The target is a thermonuclease family protein from a Bacteroidales bacterium.

Target sequence: MRTKIIFWFSLLLIVNVACRSKSGKQQSTEKQDSQSIKIEPGNIISGKVISVLDGDTYDILIKGDTTIRVRMNGIDAPERGMPFSNISKKYLSGLCFGKQVTIEITGIDVYNRILAFTYLDDGRELSHEMIKAGLAWHFKRYNSDSILANLEIEARKLKKGLWVQKNPMAPWDNRRYHRQKISTKDSFNIREDER

Starting design, an 86-residue minibinder: MEDVATMIIEVRRIRRESPDDPDAAKLIKEFLRLIQEYRDVQEALSSSGKNSPEYRRERARILRRLRRLFERIEAAAARSQARSSS

Predicted complex (target, then binder):
């Protein structure tokens, strides 16, 4: 493999394992530093999912006992109080809780959460899985890739999860109405098994 | 060592950066198809609880082919970038 011109060197030599350095040097070598994580778009980090907070947010424990809160890129899941919020959280937990995952960092949001795509060891990406199950919306602000949009269209057509509802309110609309102090309770038709 | 998740990440980056390169696009389509075969074997190894030597050998064969496709995708992307730079 050494032909990559920018090569990874077997990396053994660059000693870095793998060039996280991808570009930089920051160098993956600091990874032994358990308490200091360099957060740059493109960095790849592995860790164990130790908590799932809702259908698009989880915590991973990485080397050195550092916990990172990850916001899954490209989707927006129903928030507490919305229909399907518990189902969405439970589904994500079933996919990833307690498992080792690999994340691709894409940014940091205004709440200092790491924005990332998350991969299981079989190559499935968690944002894709949530959309396919109809348990999250495609959220174009962070991701304009048509794959998520197409997966949402299929989930809507098949009436998966959220899409059994007549007029599901998107999380960003729910947040907007709450900032305006407008009640959203009358907009929900929550069945017991949808909570 | 290049694992499946890392290869997928890099292939997706190449697709984003070279969306109109027909050589890379053909190889990427084959790579993604082969990823589904990899997932099927991984699921069989996990859900059945069977550590069948046959499934482990099949996983290894698929992984070798994924790595060869990955190298070819990278080479195609490098050629495309060189043409764009000149």
């Amino acid at each position: 493999m050494r032909t990559k011109i920018i090569f990874w060197f077997s990396l053994l030599l660059i000693v870095n394992v793998a060039c996280r350095s991808k570009s930089g040097k920051q160098q993956s070598t600091e990874k032994q530093d358990s308490q200091s994580i360099k957060i740059e778009p493109g960095n790849i980090i592995s860790g164990k999912v130790i908590s799932v907070l809702d259908g698009d947010t989880y915590d991973i424990l990485i080397k050195g006992d550092t916990t990172i809160r990850v916001r899954m890129n490209g989707i927006d899941a129903p928030e507490r109080g919305m229909p399907f919020s518990n189902i969405s959280k439970k589904y994500l937990s079933g996919l990833c809780f307690g498992k080792q995952v690999t994340i691709e960092i894409t940014g940091i949001d205004v709440y200092n959460r790491i924005l990332a795509f998350t991969y299981l060891d079989d190559g499935r990406e968690l944002s894709h899985e949530m959309i396919k199950a109809g348990l999250a919306w495609h959220f174009k602000r962070y991701n304009s890739d048509s794959i998520l949009a197409n997966l949402e269209i299929e989930a809507r057509k098949l009436k998966k999860g959220l899409w059994v509802q007549k007029n599901p309110m998107a999380p960003w609309d729910n947040r907007r109405y709450h900032r305006q102090k407008i009640s959203t309770k009358d907009s929900f038709n929550i069945r017991e098994d949808e909570r | 060592m290049e694992d499946v998740a890392t290869m997928i990440i890099e292939v997706r980056r190449i697709r984003r950066e070279s969306p109109d390169d027909p050589d890379a696009a053909k190889l990427i389509k084959e790579f993604l198809r082969l990823i589904q075969e990899y997932r099927d074997v991984q699921e069989a190894l996990s859900s059945s609880g069977k550590n069948s030597p046959e499934y482990r050998r099949e996983r290894a064969r698929i992984l070798r082919r994924l790595r060869r496709l990955f190298e070819r995708i990278e080479a195609a992307a490098a050629r495309s970038q060189a043409r764009s730079s000149s």

All structures and binding outcomes here are computational predictions, and none has been measured.

Trial 1 makes the binder mutations A5Y in helix 1 and E71F in helix 3, and the variant ranks lower than the starting design, which serves as the reference until a variant outranks it. Aromatic rings replace a methyl group and an acid, offering more surface to bury. However, the model cannot place either design reliably on the target, so contacts cannot explain the drop.

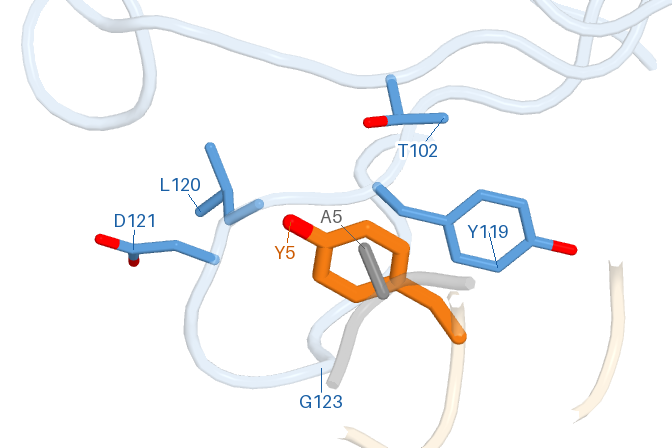
Binder mutation A5Y with target T102, Y119, L120, D121 and G123, showing the old side chain in gray, the new one in orange and target residues in blue. Throughout, dashed lines are the polar contacts of just the one model drawn; the text goes by what most predictions agree on, which may be fewer bonds.

Trial 2 combines R13Y and R15Q in helix 1, and predicted binding is weaker. The binder gives up two positive charges for a phenol ring and a neutral amide. Its position on the target remains uncertain, and the effects of the two mutations cannot be separated.

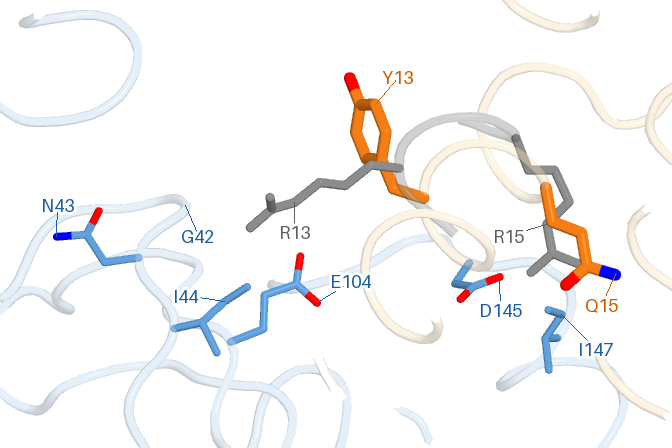
R13Y and R15Q with target G42, N43, I44, E104, D145 and I147.

In trial 3, I9A and R12L make the binder less likely to bind, by the model. Helix 1 loses a branched hydrophobic side chain at one position and gains one, in place of a charge, about a turn away. No dependable binding mode emerges to show which matters.

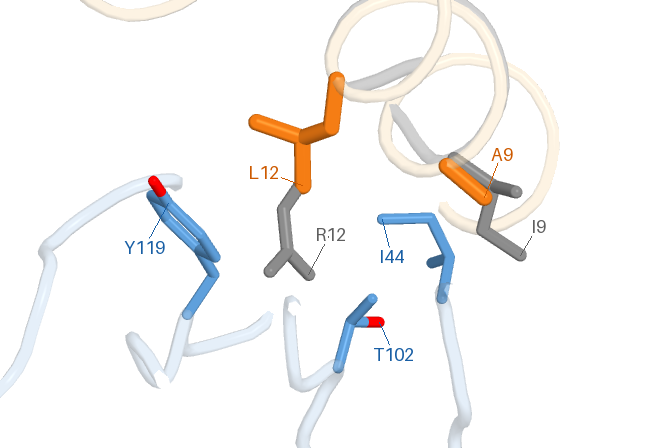
I9A and R12L with target I44, T102 and Y119, the old binder overlaid on the new pose.

Trial 4 pairs R13I in helix 1 with E74L in helix 3 and ranks lower. Both mutations exchange a charge for a hydrocarbon. Such exchanges generally pay when the new side chain is buried against a partner, but here there is still no well-defined interface to examine.

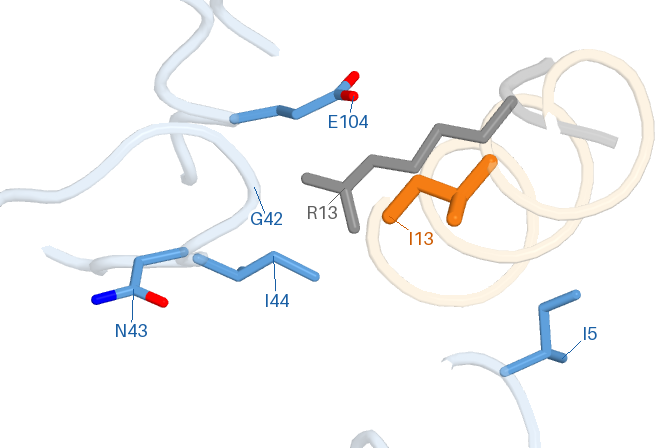
R13I with target I5, G42, N43, I44 and E104.

Trial 5 joins E2Q, in the binder's N-terminal loop, to R13Y, and the variant is predicted to bind more weakly. Tyrosine at binder position 13 has now fared poorly with two different companions. That casts suspicion on it, although the placement is too uncertain to supply a mechanism.

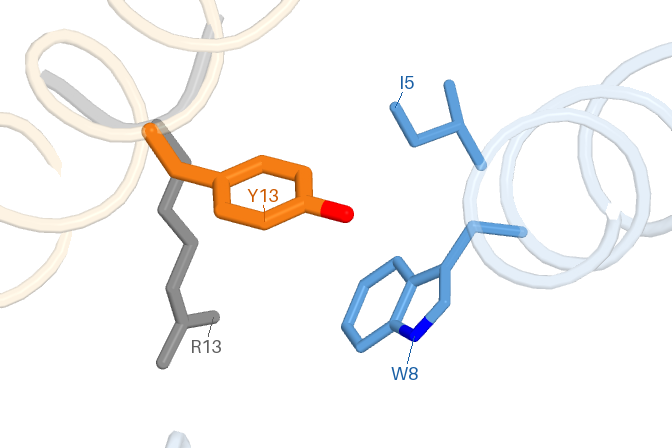
R13Y with target I5 and W8, the old binder overlaid on the new pose.

With R13H and E74W, trial 6 ranks lower. Rings replace charged side chains in helices 1 and 3, and the binder still has no settled position. Every variant lacking binder R13 has fallen below the reference, which suggests that the arginine is useful, though each also carries another mutation.

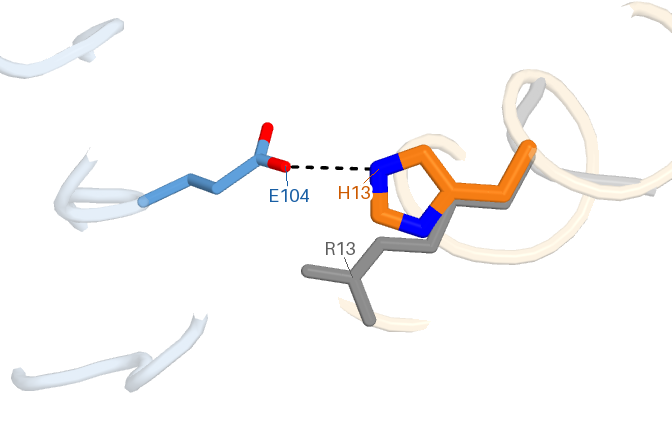
R13H with target E104, the old binder overlaid on the new pose.

Trial 7 introduces I35Q in helix 2 and S80A in helix 3, and the variant is more likely to bind, by the model. The binder now adopts a credible pose, in which its Q35 hydrogen-bonds to the backbone of D122 in a target loop. An amide side chain can make this bond, whereas isoleucine cannot. Binder A80 has no consistent contact with the target, so I35Q is the more direct explanation, but alanine favors helices and may also contribute. Both mutations enter the new reference.

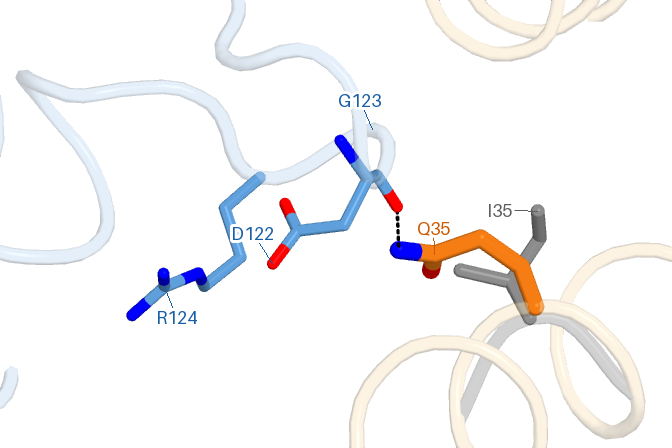
I35Q with target D122, G123 and R124, the old binder overlaid on the new pose.

Trial 8 makes R12L alone, and predicted binding is much weaker. In the reference, binder R12 reaches from helix 1 to hydrogen-bond with Y119 on a target strand. Leucine is shorter and has no polar group, and with it the model loses confidence in the pose. The likely lesson is that this position needs reach and hydrogen bonding, which hydrophobic bulk does not replace.

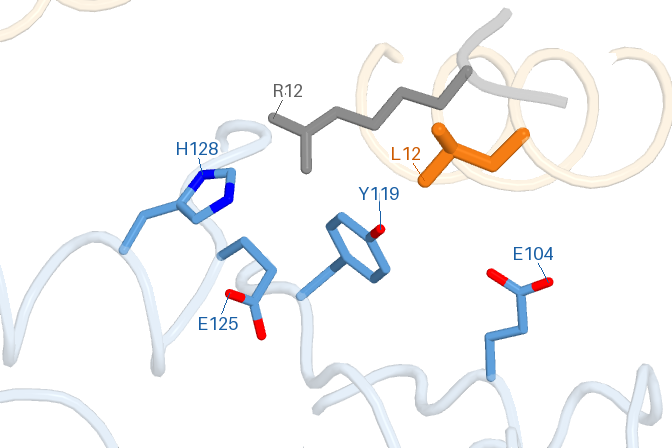
R12L with target E104, Y119, E125 and H128.

In trial 9, the helix 1 mutation E17Y ranks far lower. Binder E17 only grazes target I5, yet the tyrosine variant has no reliable placement. So slight a contact does not explain so large a loss.

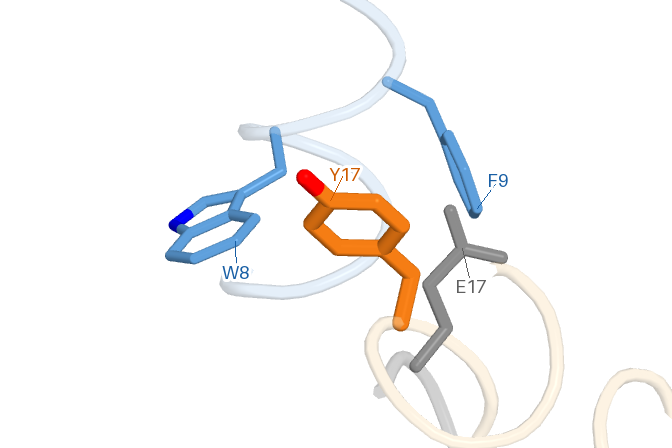
E17Y with target W8 and F9, the variant overlaid on the earlier design's pose.

Trial 10 makes R39I in helix 2, and the variant is predicted to bind much more tightly. Binder R39 has mixed surroundings: it forms a salt bridge with target E129 and rests against target R124, but its charge lies close to the positive charges of target R124 and K132. I39 gives up the salt bridge, removes the repulsion and packs against target D122 and R124. Even charged residues have methylene groups on which a hydrophobic side chain can rest.

The binder also shifts. Its Q35 gains a hydrogen bond to the backbone of target G123, and its E43 gains a salt bridge with target R124, while its Q42 no longer packs against target D122. Relief of repulsion and these new contacts probably outweigh what is lost. The reference now carries I35Q, R39I and S80A.

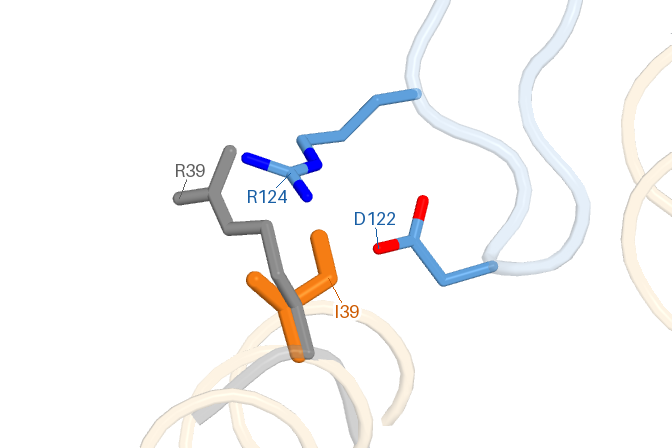
R39I with target D122 and R124, the old binder overlaid on the new pose.

Trial 11 combines Y38Q in helix 2 with E74V in helix 3, and predicted binding is weaker. Binder Y38 lies against target D122, whereas Q38 only brushes it in an altered pose. Binder position 74 makes no lasting target contact with either side chain. Loss of the ring's broad packing surface is a plausible cause, although the trial does not isolate it.

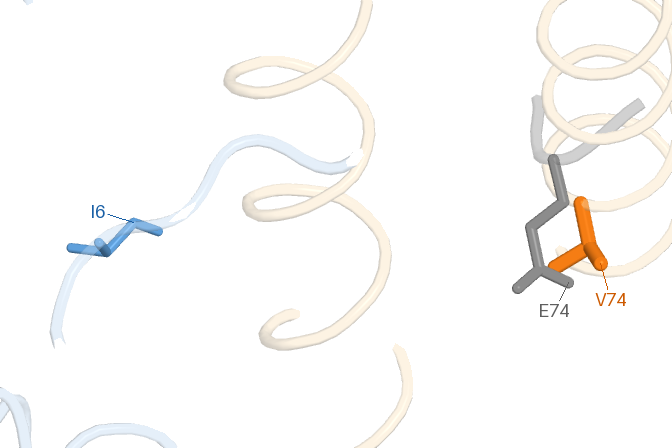
E74V with target I6.

In trial 12, R15Q and S85D leave the ranking essentially unchanged. The pose moves, but arginine and glutamine at binder position 15 both make only glancing contact with target I147. Position 85, near the end of binder helix 3, has no regular partner before or after. These peripheral changes appear to be tolerated, and neither is carried forward.

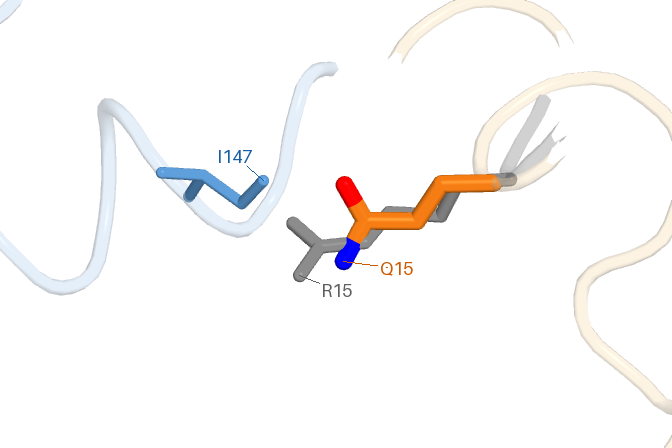
R15Q with target I147, the old binder overlaid on the new pose.

Trial 13 makes V4Q and Y38K, and the variant is far less likely to bind, by the model. In the reference, binder V4 in helix 1 and Y38 in helix 2 both pack against target D122. With flexible polar side chains in their place, no trustworthy pose remains. Lysine might seem a good partner for aspartate, but the result suggests that fit around this loop matters more than an opposite charge. Either mutation, or both, could be responsible.

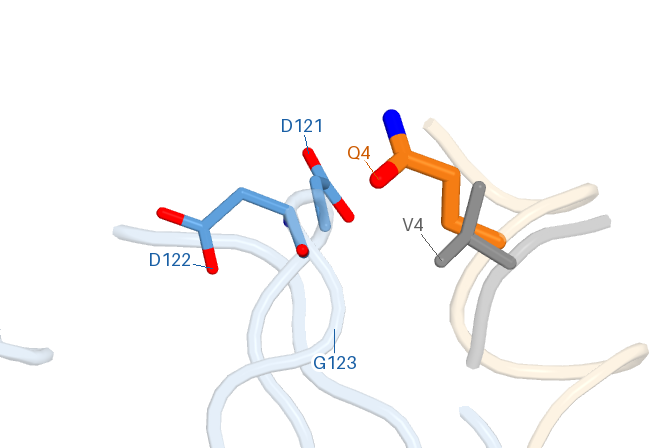
V4Q with target D121, D122 and G123.

Trial 14, with I14V in helix 1 and L27A in helix 2, ranks lower. Neither binder position consistently touches the target before or after, so direct contacts do not account for the result. Both mutations shorten hydrophobic side chains, and looser packing within the binder could explain why its pose changes.

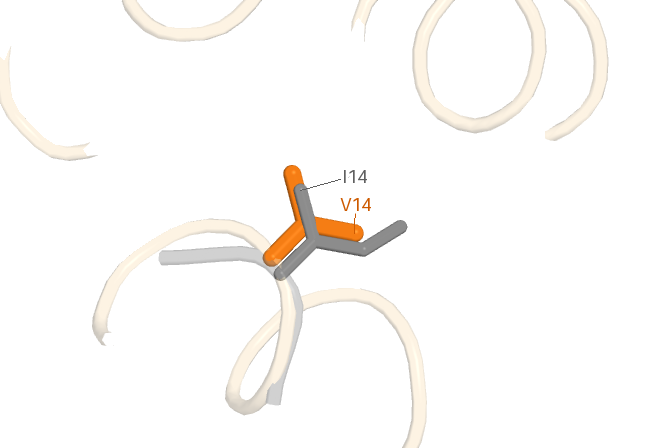
I14V, the old binder overlaid on the new pose, with no target residue near enough to be drawn.

Trial 15 makes Q42M in helix 2, and predicted binding is about the same. Binder Q42 only skims target D121 and D122, and after a shift in pose M42 has no stable target contact. Apparently little is lost with the amide and little is gained from the more hydrophobic side chain. The reference keeps its glutamine.

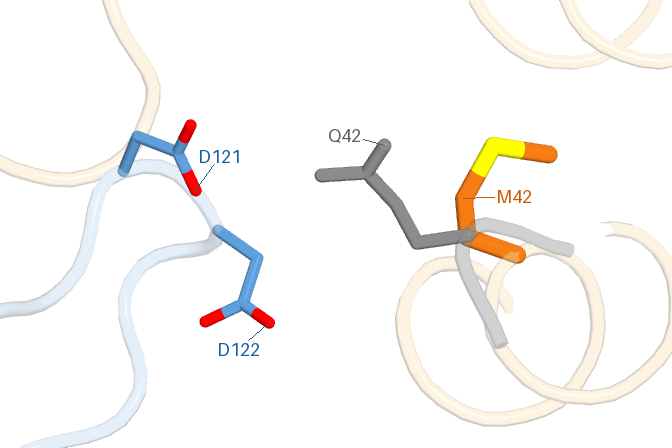
Q42M with target D121 and D122.

With V4P and I9V in helix 1, the variant in trial 16 is predicted to bind much more weakly. In the reference, binder V4 rests on target D122, while binder I9 lies across the target's strand residues I44, E104 and Y119. The variant cannot be placed with confidence. Proline may distort the start of the helix, and valine may be too short to cover the strands, but their shares of the loss are unknown.

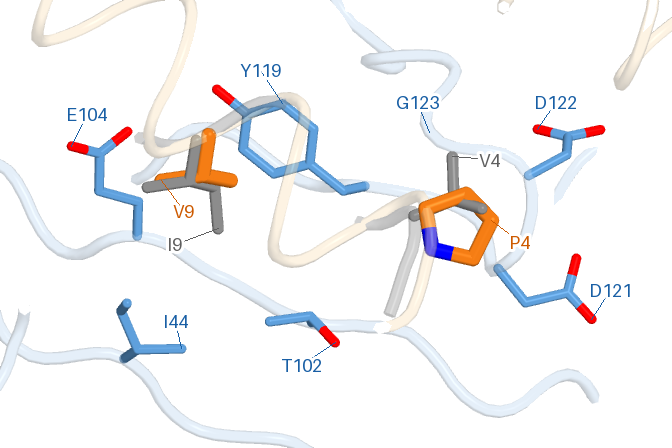
V4P and I9V with target I44, T102, E104, Y119 and D121 to G123, the variant overlaid on the earlier design's pose.

Trial 17 makes R13Y on its own and ranks far lower. Binder R13 forms a salt bridge with target E104 and a hydrogen bond to the backbone of target G42. Y13 holds no persistent target contact, and the binder moves. Arginine's combination of length, positive charge and hydrogen-bond donors seems to suit this site. That reading also fits the earlier tyrosine, isoleucine and histidine variants, though their poses are uncertain.

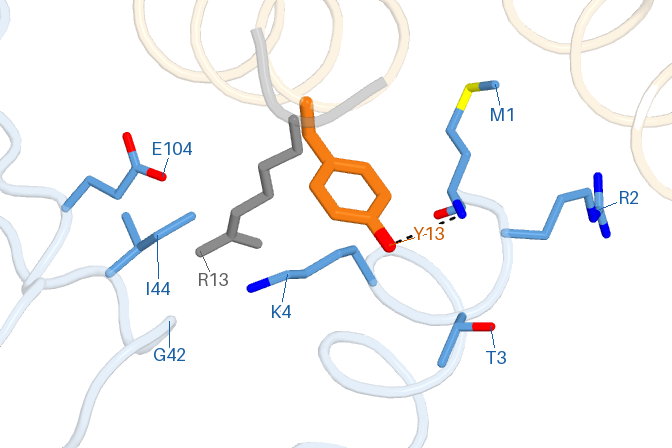
R13Y with target M1 to K4, G42, I44 and E104.

Trial 18 combines I8M in helix 1 with E43R in helix 2, and predicted binding is stronger. Binder I8 packs against target Y119, and the longer, more flexible M8 keeps that contact while also reaching target G123. E43R replaces a salt bridge to target R124 with a nearby like charge, and as the pose shifts, binder Q35 loses its hydrogen bond to the backbone of target G123. The methionine's added packing may outweigh these costs, but neither mutation is tested alone, and the contacts explain the gain only in part. Both are kept.

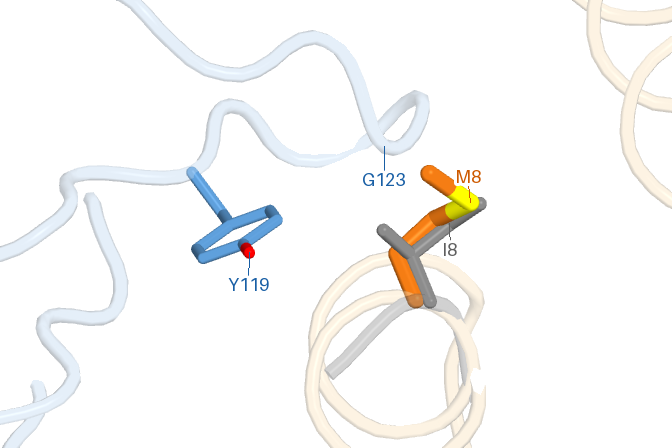
I8M with target Y119 and G123.

The best design overall is the trial 18 variant, which carries I8M, I35Q, R39I, E43R and S80A. It ranks far higher than the starting design, and its interface is predicted with confidence.

Final sequence: MEDVATMMIEVRRIRRESPDDPDAAKLIKEFLRLQQEYIDVQRALSSSGKNSPEYRRERARILRRLRRLFERIEAAAARAQARSSS

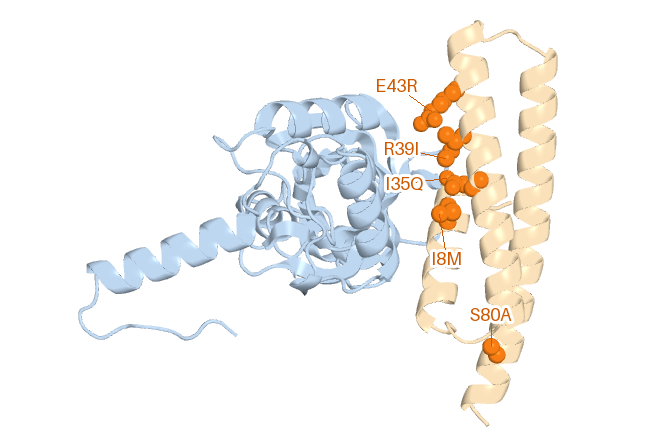
The whole final complex, with the target in pale blue, the binder in pale orange and the side chains that differ from the start as orange spheres.

Against this target, the predictions favor a binder whose helix 1 covers the strands with hydrophobic side chains and anchors itself with arginines. Binder M8 packs against target Y119 and G123, and binder I9 against target I44, E104 and Y119. Binder R12 hydrogen-bonds to target Y119 and H128, while binder R13 pairs with target E104 and bonds to the backbone of target G42. Single mutations give the clearest support for keeping these two arginines. Binder R16 also forms a salt bridge with target E104 but is untested, and binder R15 rests on target I147, at a position that earlier tolerates glutamine.

Around target D122 and R124, the predictions favor close packing and a hydrogen bond to the backbone. The binder supplies these with a small hydrophobic side chain at position 4, an amide at 35, an aromatic ring at 38 and a branched hydrophobic side chain at 39. Of these, only the choice at 39 is tested in isolation.

The predictions disfavor arginine at binder position 39, close to target R124 and K132, although binder R43 shows that a like charge can be tolerated elsewhere near R124. They also argue against replacing binder R12 or R13 with the uncharged side chains tried here, putting tyrosine at binder position 17, or exchanging binder V4 and Y38 for flexible polar residues. Paired mutations likewise counsel caution with proline at binder position 4 and with shorter hydrophobic side chains at 9, 14 and 27, even where those side chains make no regular contact with the target.